The target is a bacterial HPr domain-containing protein.

Target sequence: MTSKEFVIINPTGFHTRPIRALVDTATDDYPDCEVKIIKGDRSINGKSLIHMLTLGVKYQDKITVEVTGAREVEALDRLGAYLEAIYKE

Starting minibinder sequence: SDEEEMLRSGKGERVVRILAQLHNSAAPSRDKEDAEVVGLIIKQFYIAARKLGMLSPAAVRLHKKQIKLYKELGQYREARELEEAMAQ

All structures and outcomes here are computed predictions, not laboratory measurements.

## Variant 1: V37I

With V37I, in the binder's third helix, the modelled interface improves over the starting design. Valine rests against the target's T16 and R20, and isoleucine keeps both contacts while also reaching R17. Arginine has a hydrocarbon stem beneath its charged tip, so a slightly longer nonpolar side chain plausibly finds more surface to cover here. This variant becomes the running best.

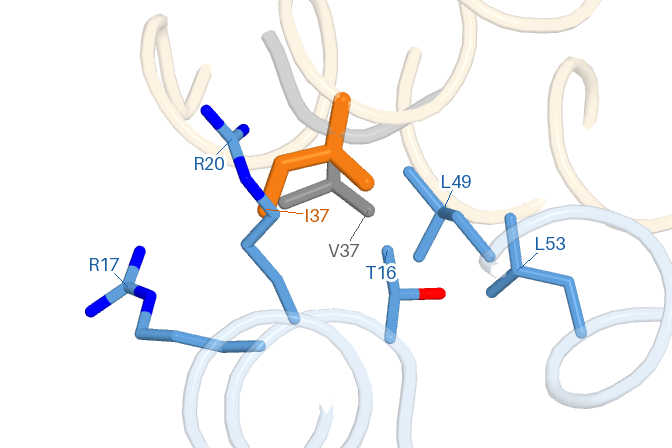
V37I beside target residues T16, R17, R20, L49 and L53, with the old side chain in gray, the new one in orange and the target's residues in blue. The close-ups each come from a single predicted structure, whose polar contacts are dashed; the text follows the consensus of the predictions, so the two can differ.

## Variant 2: F45L

Further along helix 3, F45L leaves the modelled interface essentially unchanged. Phenylalanine only grazes the target's I50, and leucine makes no lasting contact, while the binder's I37 picks up the target's L53. The aromatic ring seems to contribute little, and the running best stays as it is.

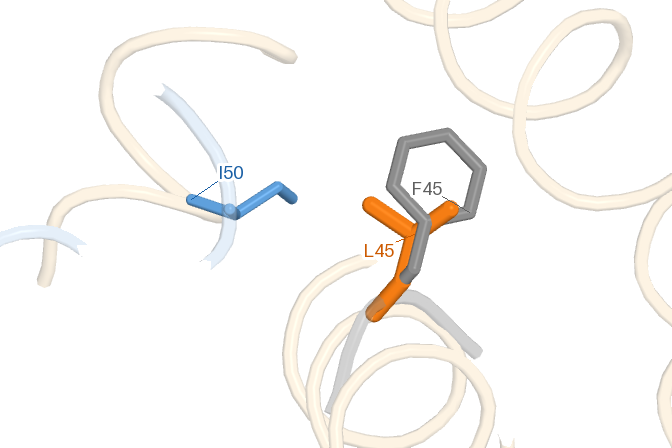
F45L shown with the target's I50.

## Variant 3: E3M

The modelled interface deteriorates with E3M, in helix 1. Glutamate lies against the target's I50, which might seem a natural partner for methionine. The mutant cannot be placed reliably on the target, however, so there are no new contacts to explain the result. E3 stays.

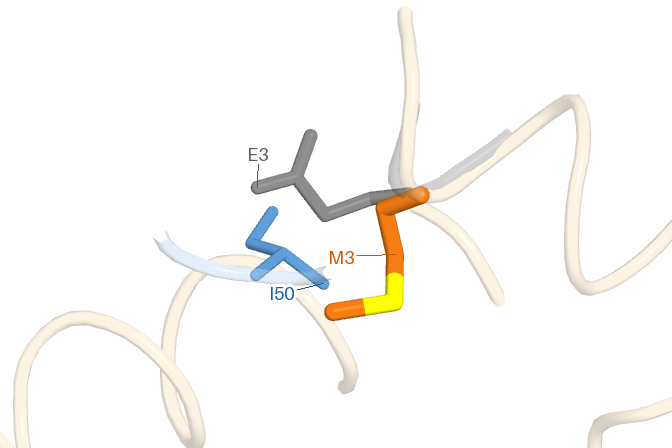
E3M and the target's I50.

## Variant 4: L40V

Shortening a helix 3 side chain with L40V makes no real difference to the modelled interface. Leucine's faint contact with the target's L49 disappears, and elsewhere the binder's E36 forms a salt bridge with the target's R20. Position 40 appears peripheral, and the mutation is not carried forward.

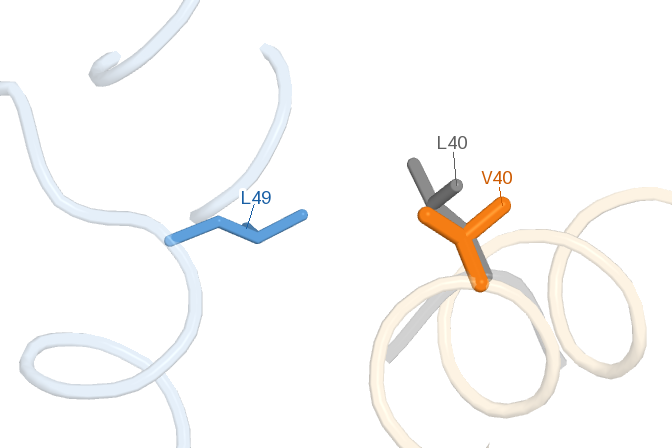
L40V shown with the target's L49.

## Variant 5: I41V

Next door, I41V removes a methyl group, and the modelled interface improves. Both side chains sit against the same hydrophobic patch on the target, made of L49, I50 and L53. Elsewhere, the binder's I37 gains contact with L49, while its R14 loses a hydrogen bond to the backbone of the target's T54. The smaller residue may let helix 3 settle more comfortably onto the patch. V41 joins I37 in the running best.

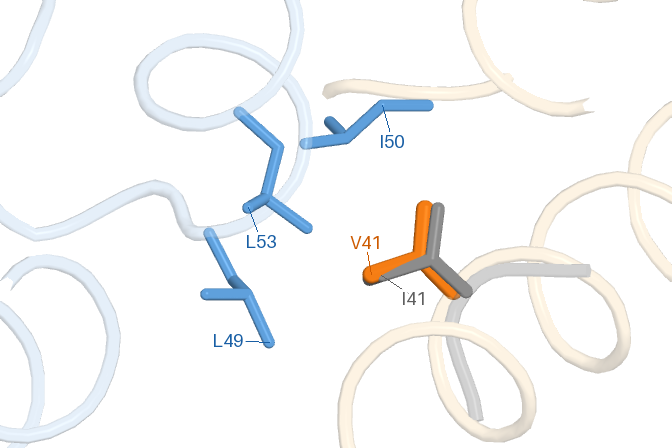
I41V with target residues L49, I50 and L53.

## Variant 6: D34L and I37Y

When D34L and I37Y are made together in helix 3, the modelled interface deteriorates sharply. In the running best, D34 forms a salt bridge with the target's R17, and I37 nestles among the target's T16, R17, R20 and L49. The prediction gives no dependable arrangement for the mutant complex. Losing the charge pair or crowding in a tyrosine could be responsible, but this variant cannot separate the two. Neither is kept.

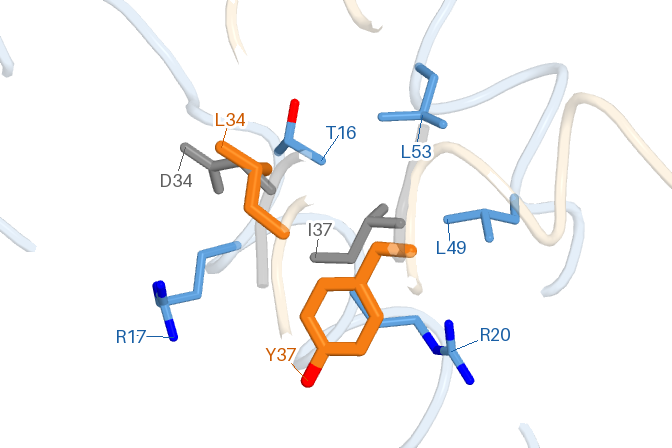
D34L and I37Y with target residues T16, R17, R20, L49 and L53.

## Variant 7: K11E

K11E reverses a charge in helix 2, and the modelled interface improves. Lysine has no stable contact with the target, whereas glutamate just brushes the target's R42. The binder's R14 also regains its hydrogen bond to the backbone of the target's T54. Since R14 itself lies near R42, an acidic neighbor may ease a local excess of positive charge. E11 is carried forward.

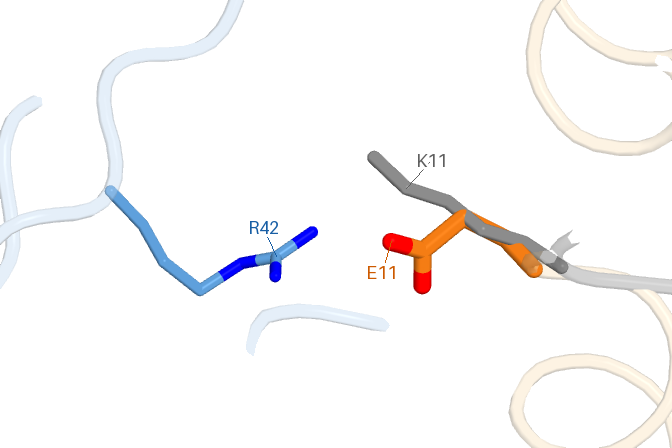
K11E and the target's R42.

## Variant 8: V15W

A large deterioration of the modelled interface follows V15W, also in helix 2. Valine touches the target's I50, but tryptophan lies against H51 and T54 instead. The binder's L19 and I37 gain contacts with the target's I50 and L53, respectively, yet the hydrogen bond from its R14 to T54 is lost. The bulky ring probably disturbs a close fit, and the running best retains valine.

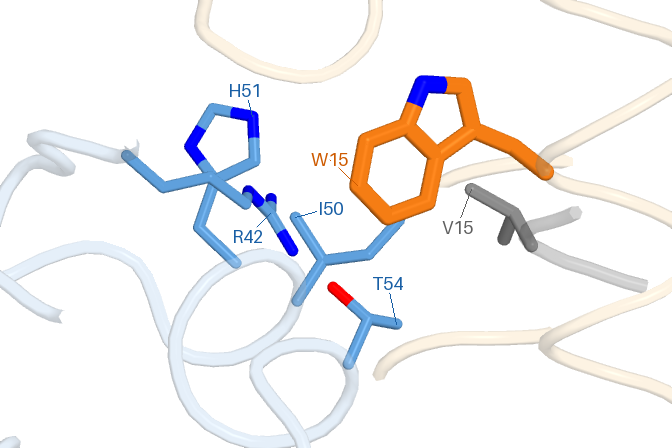
V15W with target residues R42, I50, H51 and T54.

## Variant 9: F45Y

The modelled interface holds about steady with F45Y. Tyrosine skims the target's I50 just as phenylalanine does, and its hydroxyl finds no partner on the target. Together with F45L, this suggests a tolerant spot on helix 3 at the edge of the interface. F45 remains.

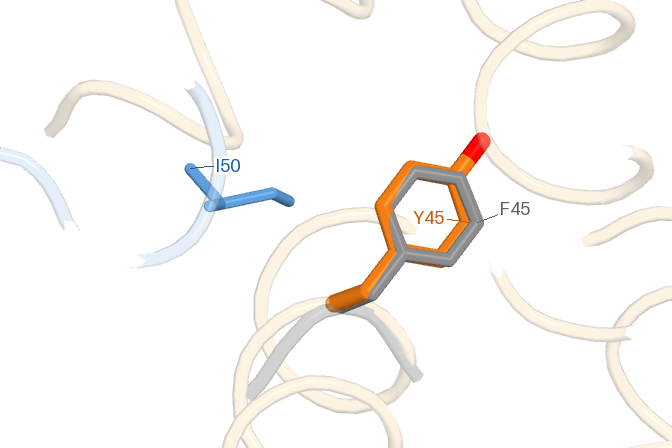
F45Y shown with the target's I50.

## Variant 10: E3L

Back in helix 1, E3L makes the modelled interface deteriorate severely. Leucine leans on the target's I50, as glutamate does, so the contacts do not account for the difference. As with methionine, a hydrophobic neighbor is no guarantee that a hydrophobic replacement will help. The running best keeps E3.

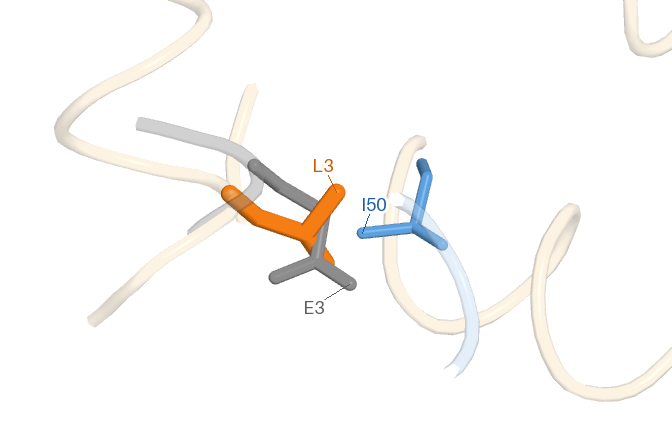
E3L beside the target's I50.

## Variant 11: M6R and I18A

This variant pairs M6R in helix 1 with I18A in helix 2, and the modelled interface deteriorates greatly. Methionine covers the target's I50 and H51. Arginine keeps H51 and hydrogen-bonds to the target's T54, but gives up I50 and brings a positive charge near the target's R42. Alanine at position 18 still touches T54, as isoleucine does.

Other contacts shift too: the binder's D2 leaves H51, its R14 loses the hydrogen bond to T54, and its I37 trades the target's L49 for L53. This pair alone cannot show how much each mutation costs, and both are dropped.

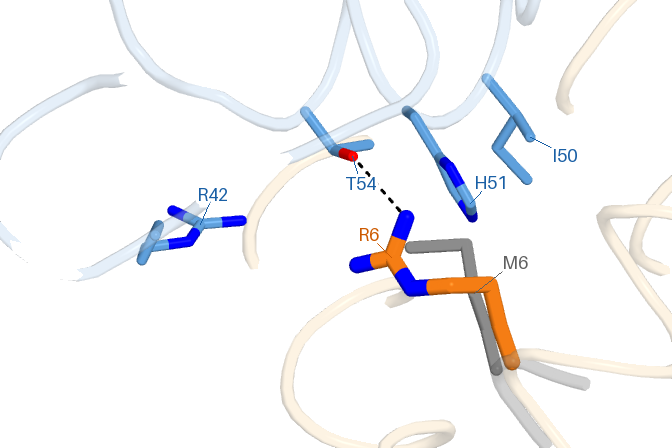
M6R with target residues R42, I50, H51 and T54.

## Variant 12: A26I and D34K

With A26I in helix 2 and D34K in helix 3, the modelled interface improves. Alanine makes no consistent contact, while isoleucine lightly touches the target's T16. At position 34, aspartate contacts T16 and forms a salt bridge with the target's R17. Lysine lies along both residues and forms its own salt bridge with the target's E89.

That new pairing and the packing of lysine's long stem may outweigh having a like charge near R17, although the gain cannot be assigned to either mutation alone. Both enter the running best.

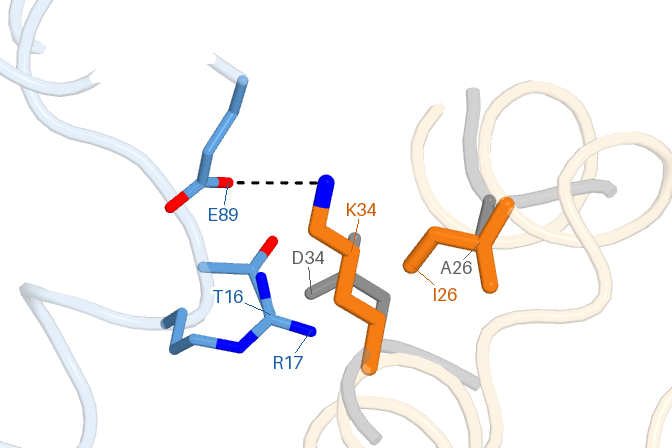
A26I and D34K with target residues T16, R17 and E89.

## Variant 13: K34W and I37Y

K34W and I37Y put two aromatic residues into helix 3, and the modelled interface deteriorates steeply. Tryptophan touches the target's T16 and R20 but lacks lysine's contact with R17 and salt bridge to E89. Tyrosine rests on the target's R20 and hydrogen-bonds to it, giving up isoleucine's contacts with T16 and L49. Both variants containing Y37 fare badly, which hints that the ring is too large, but each also changes position 34. K34 and I37 stay.

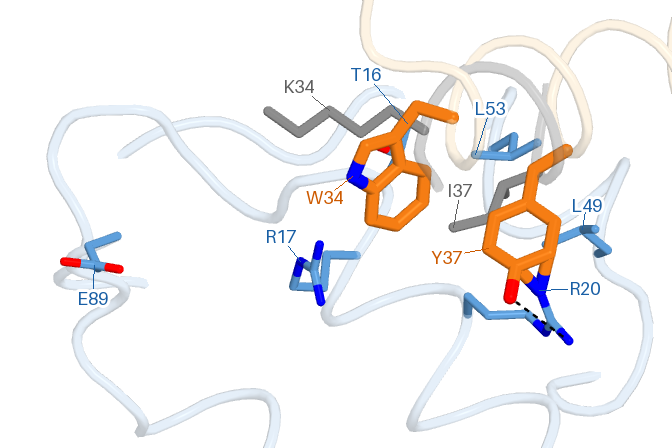
K34W and I37Y with target residues T16, R17, R20, L49, L53 and E89.

## Variant 14: M6R

Made on its own, M6R causes the modelled interface to deteriorate sharply. Arginine again keeps the target's H51, loses methionine's contact with I50 and approaches the positively charged R42. It hydrogen-bonds to the target's T54, while the binder's R14 loses its bond to that residue's backbone. M6R is therefore harmful even without I18A, probably through a mix of lost hydrophobic packing and charge repulsion. Methionine is retained.

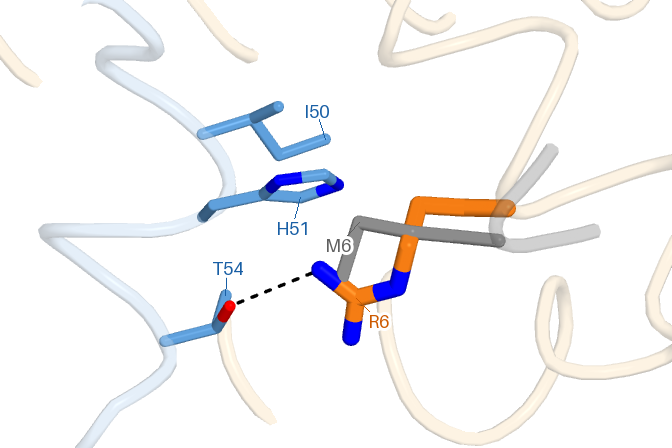
M6R with target residues I50, H51 and T54.

## Variant 15: I26L

I26L, in helix 2, leaves the modelled interface much as it was. Isoleucine's glancing contact with the target's T16 vanishes with leucine, at no apparent cost. This hints that D34K mattered more in variant 12, though it is never tested alone. The running best keeps I26.

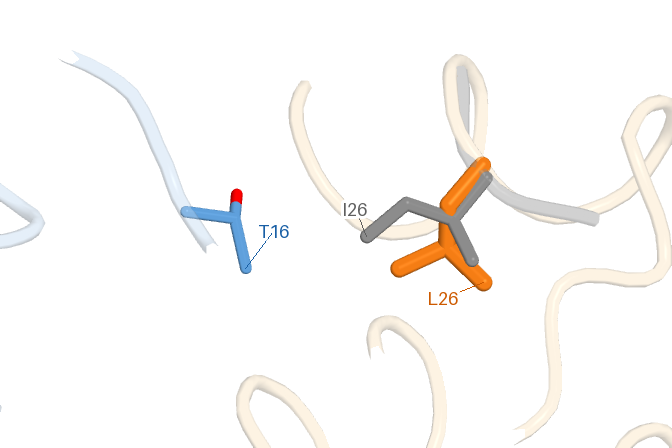
I26L shown with the target's T16.

## Variant 16: D2L

The modelled interface deteriorates heavily with D2L, at the start of helix 1. Aspartate hydrogen-bonds to the target's S48 and sits against H51. Leucine touches S48, but its side chain cannot make the hydrogen bond, and it loses H51. The binder's L22 also leaves the target's L53, and a new salt bridge between binder E11 and target R42 does not make up the difference. D2 looks like a polar anchor, and it stays.

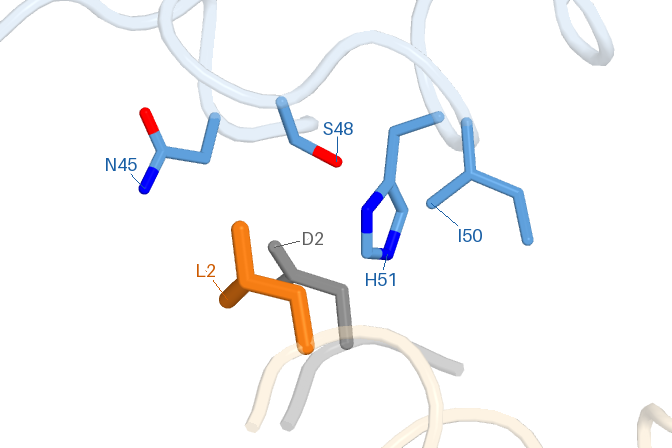
D2L with target residues N45, S48, I50 and H51.

## Variant 17: E3W

Under E3W, the modelled interface deteriorates by a wide margin. Tryptophan contacts the target's I50 as glutamate does, but the binder's M6 and V15 both lose their hold on that residue, suggesting that the ring crowds them out. Leucine fares badly here without those losses, so a shared cause may be the removal of glutamate's charge, which generally suits the N-terminal end of a helix. E3 is kept.

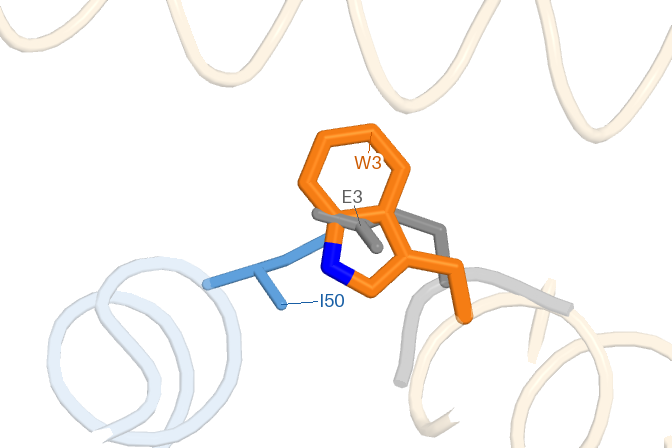
E3W beside the target's I50.

## Variant 18: I37D

I37D places an acid in helix 3, and the modelled interface deteriorates strongly. Aspartate still touches the target's T16 and R20, even forming a salt bridge with R20, but it loses isoleucine's contact with L49. The binder's E33 and K34 also stop packing against the target's R17. Despite the nearby arginines, nonpolar fit seems to matter more here than charge pairing, and I37 remains.

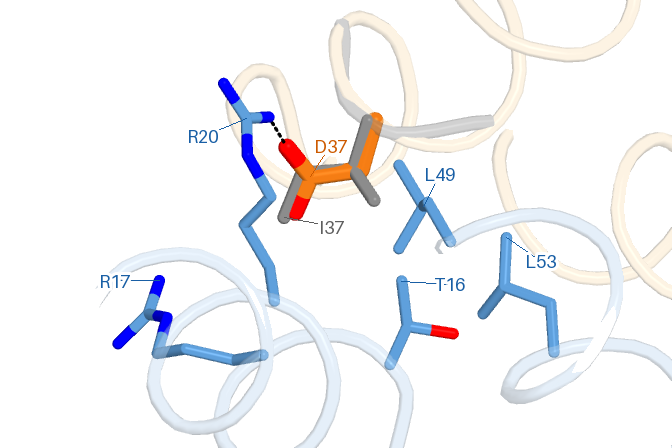
I37D with target residues T16, R17, R20, L49 and L53.

## The overall best design

The best design is variant 12, which carries K11E, A26I, D34K, V37I and I41V. Its modelled interface is greatly improved over the start and is predicted with confidence.

Final sequence: SDEEEMLRSGEGERVVRILAQLHNSIAPSRDKEKAEIVGLVIKQFYIAARKLGMLSPAAVRLHKKQIKLYKELGQYREARELEEAMAQ

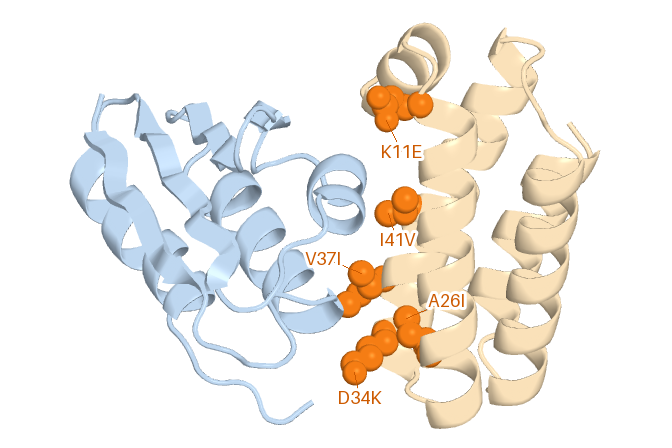
The whole final complex, with the target in pale blue, the binder in pale orange and the side chains that differ from the start as orange spheres.

## What this target wants from a binder

The predictions favor closely fitted, nonaromatic side chains over the target's hydrophobic patch of L49, I50 and L53. On the binder, that means methionine at position 6 and valine at 15 and 41, with I18 and L22 covering the target's T54 and L53. Isoleucine is the best residue tried at binder position 37, where it spans the target's T16, R20 and L49.

Around this core, the predictions favor well-placed polar residues. The binder's D2 hydrogen-bonds to the target's S48, and its E3 outperforms every hydrophobic replacement tried. Glutamate suits binder position 11 near the target's R42, while the binder's R14 reaches the backbone of the target's T54. On the other flank, binder D31 and E33 pair with target R17, binder E36 with target R20, and binder K34, introduced alongside I26, with target E89. Binder positions 26, 40 and 45 tolerate conservative changes.

The changes to avoid in the binder, according to the models, are hydrophobic residues at 2 and 3, arginine at 6, tryptophan at 15, aspartate at 37, and large aromatics at 34 and 37 together. In these predictions, a new hydrogen bond or salt bridge does not compensate for disturbing the hydrophobic core.